User: The target is a DUF1428 domain-containing protein from Pseudomonadota.

Target sequence: MAYIDGVLVPVPVAEQENYAAWTARVSPLFLEYGATRVFDGWGDDIKDGKINDMRTAVVAAQQENVVFSWIEWPSKAVRDEGWEKLMADPRMNESGQPPFDGTRMIFGGFAPIVDISIKNGNPS

Starting binder sequence: SEEEELKSKLTKKQRKKFEKILKALLENFKKAKKKVKSKKDLKNLTDWYGFLYQPLVDIFADRAKKNQ

A model of the two together, with the target as the first chain:
């Protein structure tokens, strides 16, 4: 079964280029260790909520944007083994320090409830 | 500690693997720390390593439950 890791993190707007460079170095490592897709998104149209929203969830400051990212894996087993290898890979660190406050990053694994797609004319 | 409690529930092979990965993670952190120049960058690096430690613990905790 497919498996997803989801991530929200606040990143200073001034660090957008540094973040893009950092994730461009780090994200491919997930594919090397079995992930099938990595998406890393810079907030463009984040809505304000009355109770909560994506900004309040990560305590984003006024000068910060929100990154929404996910990692697709073919299974939880592949995901767990992939993380083991990634944690030991020095390239996770040689990519430089991330340009954000990791204590406000939120992360979790998700089993799909619905997983429908269209790719190259294939119906879903 | 929580780490020691976890290790006590692992098989010998699982524990060796856990410790090998943890050693590699800590060695990689130490090397990266030498290149850091500011307190802000050090904090960001340290928090990133703290984050990477969490999946390690979670994965092996799941394995320990299956041994019980």

All structures and binding changes discussed here are computational predictions, unconfirmed by measurement.

Is the binder substitution Leu56Glu likely to hurt the interaction with the target?

Model: Yes, it is predicted to hurt it. Leu56, in the binder's third helix, rests against the target's Met87. With glutamate there, the mutant has no reliably modelled binding position. A charged group is probably a poor partner for the greasy methionine side chain.

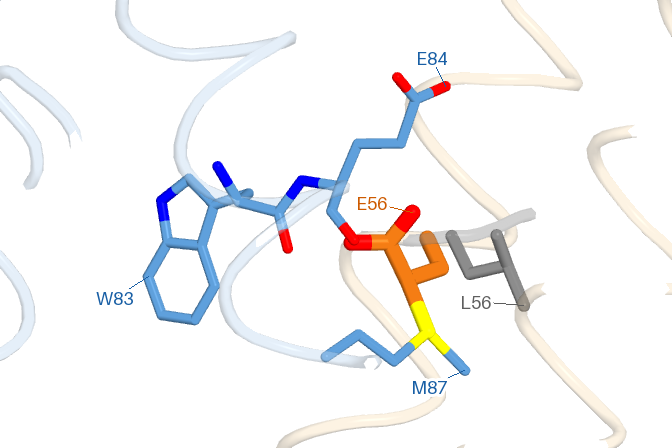
Leu56Glu near target Trp83, Glu84 and Met87, with the old side chain in gray, the new one in orange and target residues in blue. The close-ups each come from a single predicted structure, whose polar contacts are dashed; the text follows the consensus of the predictions, so the two can differ.

User: True or false: the Asp41Leu mutant binds less tightly than the parent sequence, meaning the best design so far.

Model: False; predicted binding is roughly equal. Asp41, in the third helix, touches the target's Gln97 and hydrogen-bonds to it. Leucine keeps the contact but cannot form the bond. That bond may be worth little, or small shifts elsewhere may offset its loss. The parent sequence stays as it is.

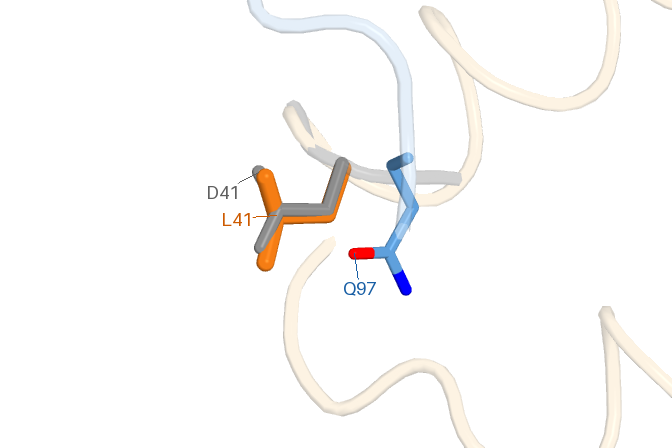
Asp41Leu beside target Gln97.

User: Classify the effect of Asn28Arg on binding as increased, decreased or unchanged.

Model: Decreased, according to the prediction. Asn28, in the second helix, hydrogen-bonds to the backbone of target Ala88 and lies against Pro90 and Asn93. Arginine preserves all of this, so its own contacts do not explain the drop. Binder Ala24 does lose touch with target Ala88, which may mean the longer side chain nudges the helix.

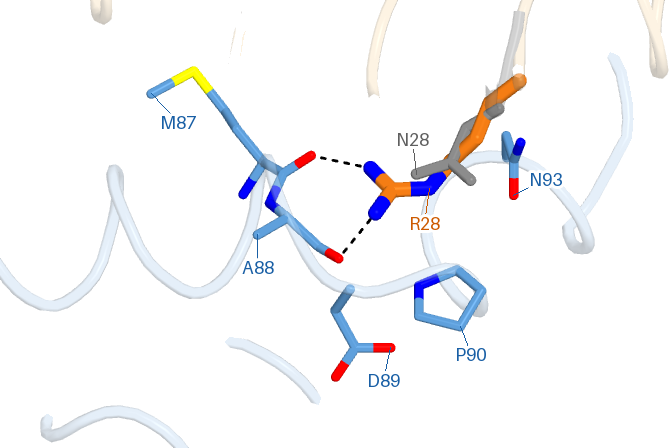
Asn28Arg with target Met87, Ala88, Asp89, Pro90 and Asn93.

User: What is the expected binding outcome of Phe60Arg?

Model: Probably diminished binding. Phe60, in the third helix, only grazes the target's Glu84. Arginine could in principle pair with that acid, but it makes no lasting contact with the target. The ring may help support the binder's own helices, though the interface contacts cannot establish that.

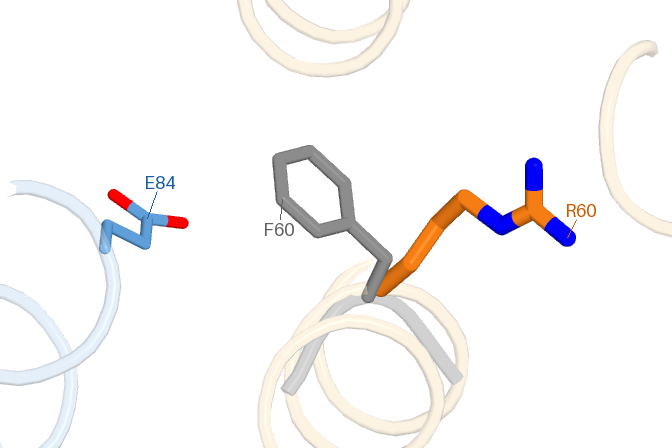
Phe60Arg near target Glu84.

User: Is Ala32Tyr likely to weaken the interaction?

Model: Yes, the prediction is that it does. Ala32, in the second helix, sits against target Asn93. Tyrosine keeps that contact, reaches target Glu94 and hydrogen-bonds to its backbone. The extra contacts bring no benefit, and they leave the decline unexplained. One possibility is that the large ring fits less comfortably than a methyl group.

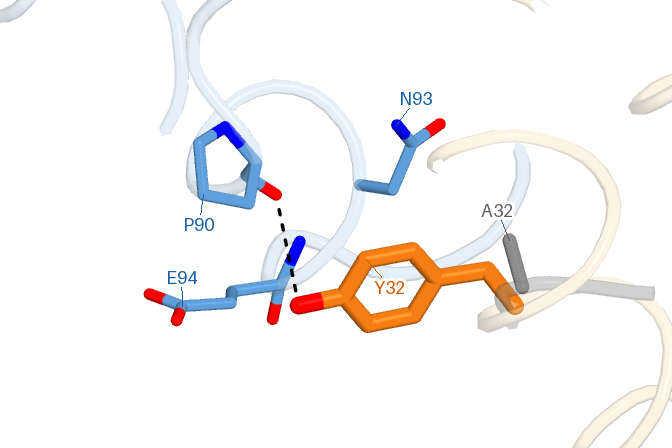
Ala32Tyr with target Pro90, Asn93 and Glu94.

User: True or false: Phe29Met binds less tightly than the parent sequence.

Model: False; the two are expected to bind about equally. Phe29, in the second helix, just brushes target Asn93, and methionine has no consistent contact with the target. Exchanging one large nonpolar side chain for another at the margin seems to matter little, and the parent sequence is kept.

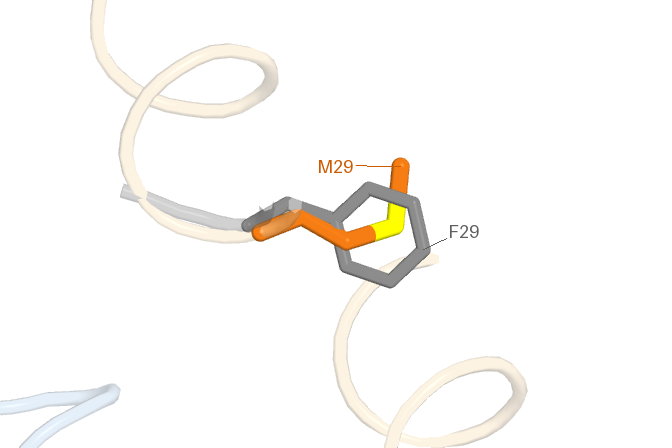
Phe29Met, with no target residue close enough to be drawn.

User: Is binding increased, decreased or unchanged by Leu56Pro?

Model: Predicted binding is decreased. Proline still touches target Met87, as leucine does. However, it lacks the backbone NH that a helix uses for hydrogen bonding, and here it directly follows the binder's Pro55. Together with the glutamate result, this suggests that position 56 needs a side chain that is both nonpolar and comfortable in a helix.

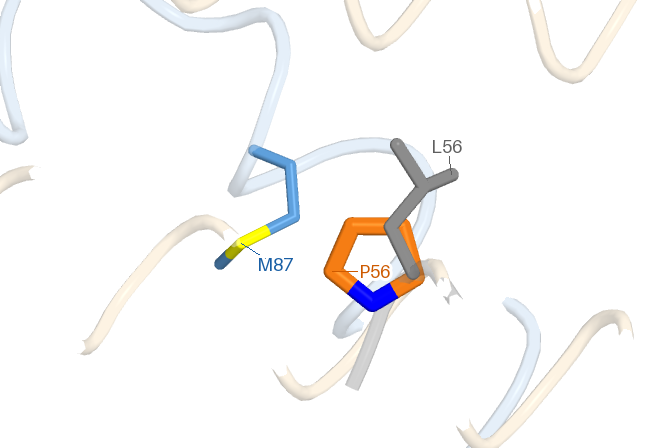
Leu56Pro beside target Met87.

User: What outcome is expected for Lys17Arg?

Model: Probably unchanged binding. Lys17, in the second helix, forms a salt bridge with target Glu84. Arginine retains the bridge and adds some packing against the same residue. Either positive side chain appears to serve, so lysine remains in the parent sequence.

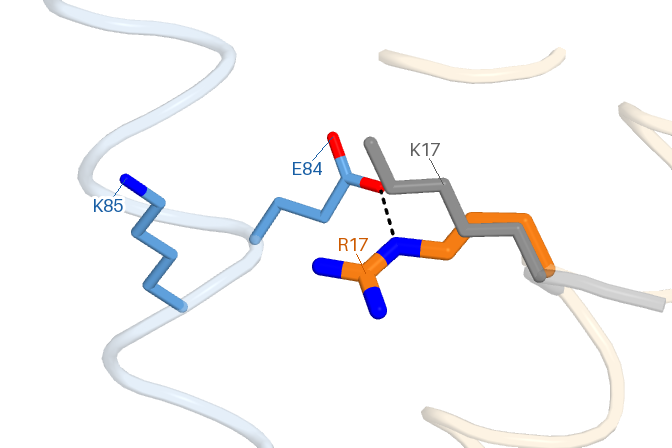
Lys17Arg with target Glu84 and Lys85.

User: Would Asp41Asn be likely to hurt the interaction?

Model: No, the modelled interaction stays about the same. Like leucine, asparagine remains against target Gln97 without the hydrogen bond that aspartate makes. With acidic, neutral polar and nonpolar side chains all faring alike, neither that bond nor the charge seems essential. Asp41 is retained.

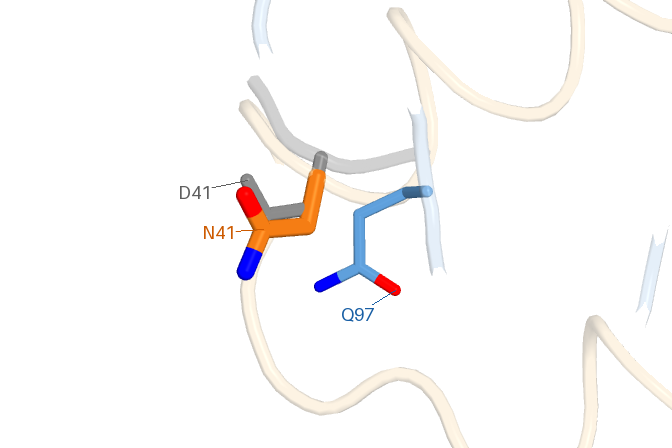
Asp41Asn beside target Gln97.

User: True or false: the Ile59Asp mutant binds less tightly than the parent sequence.

Model: False; computed binding is about level. Ile59, in the third helix, leans on target Asp80, whereas aspartate makes no stable contact. Binder Pro55 also slips away from target Trp83, while binder Trp48 gains a hydrogen bond to the backbone of target Met92. The isoleucine contact appears dispensable, but the substitution offers no gain and is not adopted.

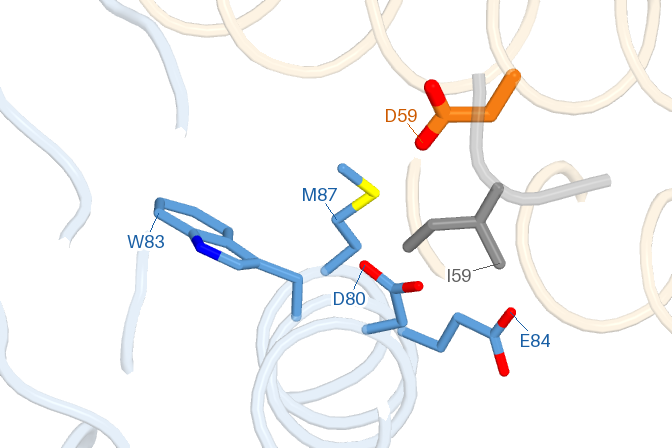
Ile59Asp near target Asp80, Trp83, Glu84 and Met87.

User: How would you classify the effect of Leu56Arg: increased, decreased or unchanged binding?

Model: Decreased, as predicted by the modelling. Leucine's contact with target Met87 gives way to a complex that cannot be placed with confidence, just as with glutamate. Since both charges have this effect, the likely problem is putting any charge at this nonpolar spot. All three replacements fare worse than Leu56.

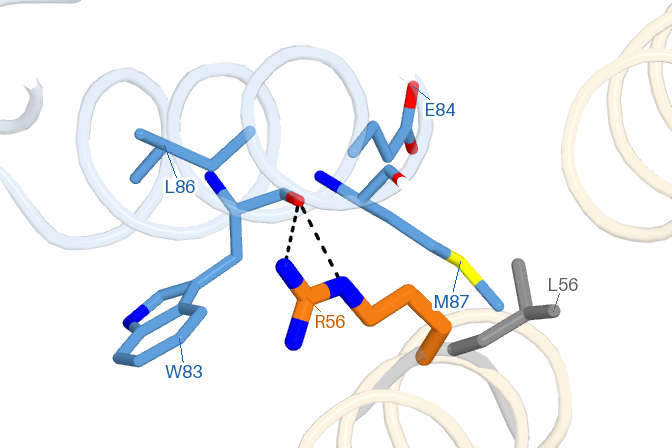
Leu56Arg near target Trp83, Glu84, Leu86 and Met87.

User: What is the expected binding outcome of Trp48Arg?

Model: Binding is probably diminished. Trp48, in the third helix, nestles among the target's Trp22, Met92, Pro98 and Met105, a nonpolar cluster well suited to a broad aromatic ring. With arginine, no dependable bound arrangement emerges. Its flexible, charged side chain presumably cannot fill that space, which points to Trp48 as an anchor.

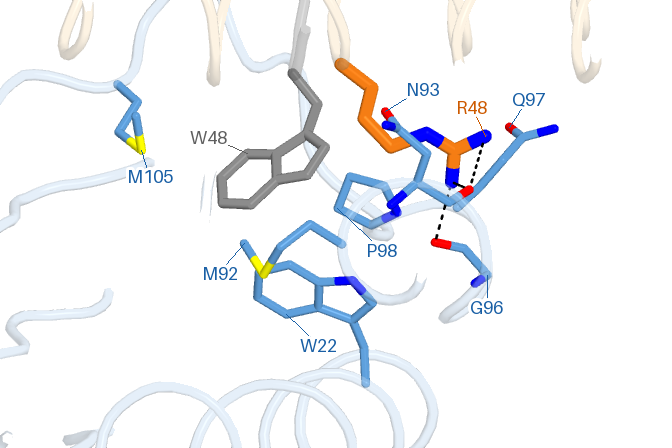
Trp48Arg with target Trp22, Met92, Asn93, Gly96, Gln97, Pro98 and Met105.

User: Is Ala24Trp likely to harm binding to the target?

Model: Yes, weaker binding is predicted. Ala24, in the second helix, meets target Ala88. Tryptophan touches the same residue and finds no new partner, while binder Asn28 loses its hydrogen bond to the Ala88 backbone. The bulky ring may hold the two surfaces apart where alanine lets them approach closely.

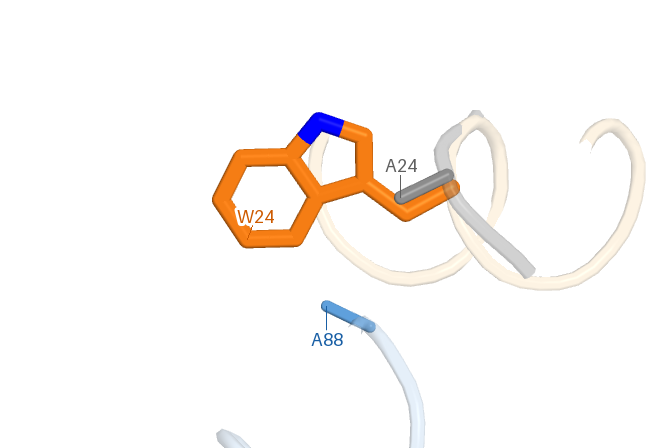
Ala24Trp beside target Ala88.

User: True or false: Asp47Ser binds less tightly than the parent sequence.

Model: False; it is predicted to bind more tightly. Asp47, in the third helix, lies against target Gly102 and Thr103, with its negative charge close to that of target Asp101. Serine removes this pairing of like charges, stays against Gly102 and hydrogen-bonds to its backbone.

Binder Asn44 and Trp48 also gain contact with target Phe100, although the salt bridge from binder Lys43 to target Asp101 is lost. Less repulsion and a closer fit to the loop plausibly outweigh that loss. This mutant becomes the parent sequence.

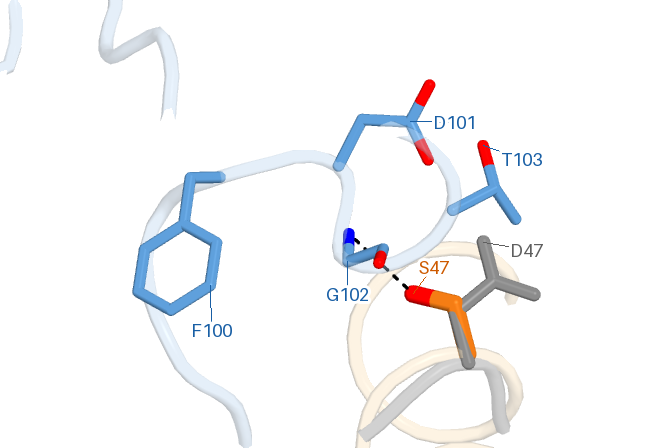
Asp47Ser with target Phe100, Asp101, Gly102 and Thr103.

User: Classify the effect of Asp62Glu on binding as increased, decreased or unchanged.

Model: Essentially unchanged in the prediction. Asp62, late in the third helix, forms a salt bridge with target Lys76 while sitting near the like-charged target Asp80. Glutamate is one carbon longer but keeps both the attraction and the repulsion, which probably explains the similar result. Asp62 stays.

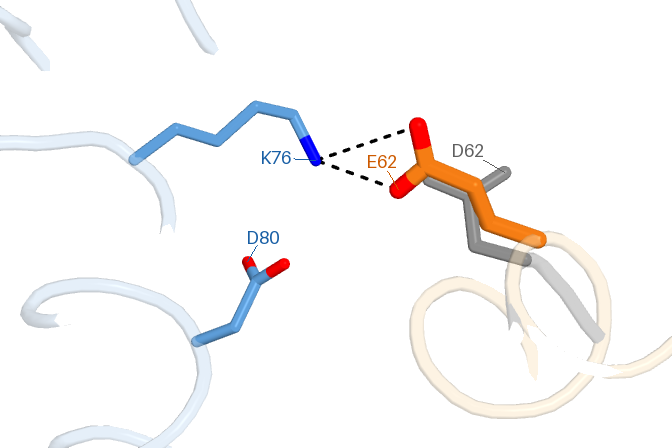
Asp62Glu with target Lys76 and Asp80.

User: What is Lys12Pro expected to do to binding?

Model: Probably nothing appreciable. Position 12, in the second helix, makes no sustained contact with the target as either lysine or proline. Proline is often tolerated in the first turn of a helix, which may be why it does no evident harm here. The parent sequence keeps Lys12.

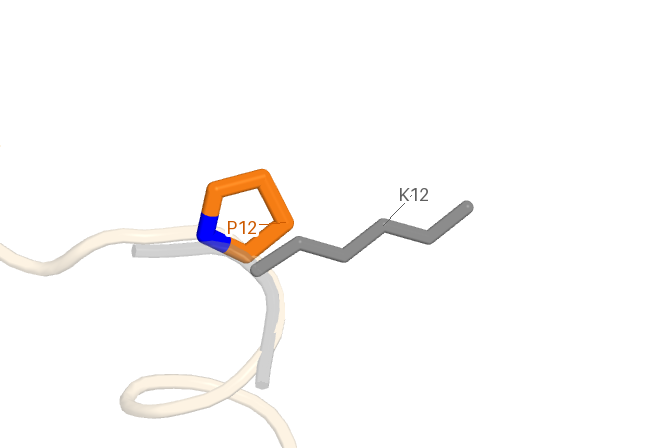
Lys12Pro, with no target residue near enough to be shown.

User: Is Asn44Ser likely to hurt the interaction?

Model: No, the predicted interaction is much the same. In the current parent sequence, Asn44 of the third helix rests on target Gln97 and Phe100. The shorter serine trades that packing for a hydrogen bond to the Phe100 backbone. The exchange seems about even, and it is not carried forward.

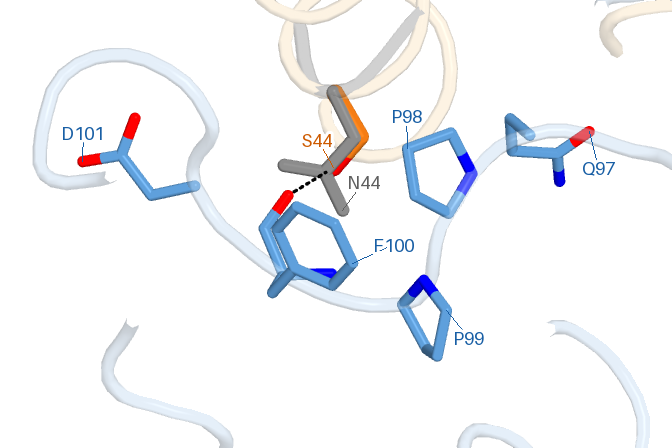
Asn44Ser with the target loop from Gln97 to Asp101.

User: True or false: the Leu45Trp mutant binds less tightly than the parent sequence.

Model: True, it is predicted to bind less tightly. Leu45, in the third helix, touches target Gln97. Tryptophan spreads further, onto target Asn93 and Pro98, and binder Asp41 loses its hydrogen bond to Gln97. That loss alone is an unlikely cause, since both substitutions at position 41 give up the bond without penalty. Crowding of the target loop is a possible explanation.

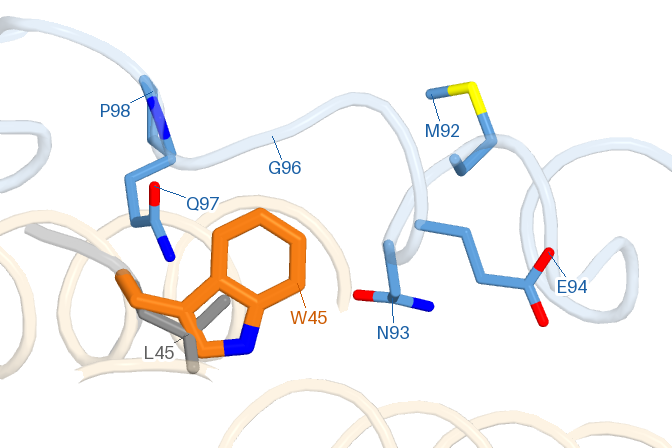
Leu45Trp with target Met92, Asn93, Glu94, Gly96, Gln97 and Pro98.

User: Does Pro55Lys leave binding increased, decreased or unchanged?

Model: Increased, and the predicted gain is large. In the parent sequence, Pro55 of the third helix only skims target Met87 and Phe107. Lysine lays its hydrocarbon stem against target Trp83 and Met87, and its charged tip forms a salt bridge with target Asp5, despite the positive target Arg79 nearby.

The second helix adjusts too. Binder Leu25 reaches target Met87, and binder Asn28 hydrogen-bonds to the backbone of target Met87 and Asp89 in place of Ala88. Contacts are lost between binder Asn28 and target Pro90, and between binder Trp48 and target Phe100.

The gain probably combines the salt bridge, better packing and a more regular helix without proline, though this one mutant cannot separate them. It becomes the parent sequence.

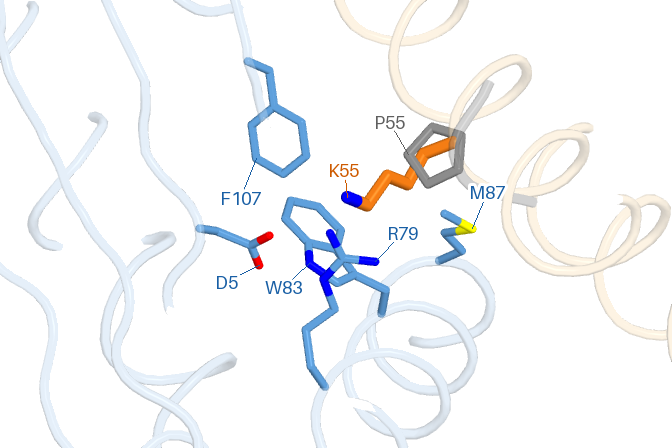
Pro55Lys with target Asp5, Arg79, Trp83, Met87 and Phe107.

User: Which design is best overall?

Model: The one carrying Asp47Ser and Pro55Lys. It is predicted to bind far better than the starting design, and its interface is modelled with confidence.

Final binder sequence: SEEEELKSKLTKKQRKKFEKILKALLENFKKAKKKVKSKKDLKNLTSWYGFLYQKLVDIFADRAKKNQ

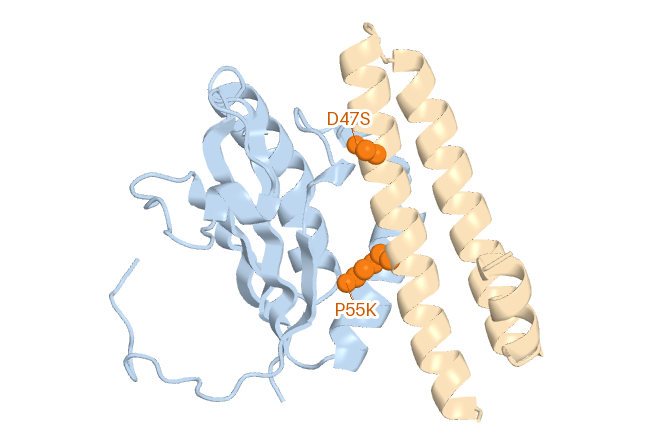
The whole final complex, with the target in pale blue, the binder in pale orange and the side chains that differ from the start as orange spheres.

User: What does this target want from a binder?

Model: The predictions favor a nonpolar center on the binder's third helix. Trp48 fills the site formed by target Trp22, Met92, Pro98 and Met105, and Leu56 covers target Met87. Binder Phe51 lies against target Trp83, Met105 and Phe107, and binder Ile21 against target Glu84 and Met87, although neither position is tested by a substitution.

Around that center, they favor a small, uncharged hydrogen-bonding residue at position 47, facing target Gly102, and a long, positive one at 55 that can cross target Trp83 to reach Asp5. Salt bridges line the edges: binder Lys17 and Arg63 with target Glu84, binder Lys40 with target Glu15, and binder Asp62 with target Lys76. Binder positions 12, 17, 29, 41, 44, 59 and 62 accept the substitutions tried with little predicted change.

The predictions argue against charge at binder positions 48 and 56, proline at 55 or 56, an acid at 47 beside target Asp101, and arginine in place of Asn28 or Phe60. They also disfavor large aromatic rings at 24, 32 and 45, where the smaller original side chains fare better even when the ring touches more of the target.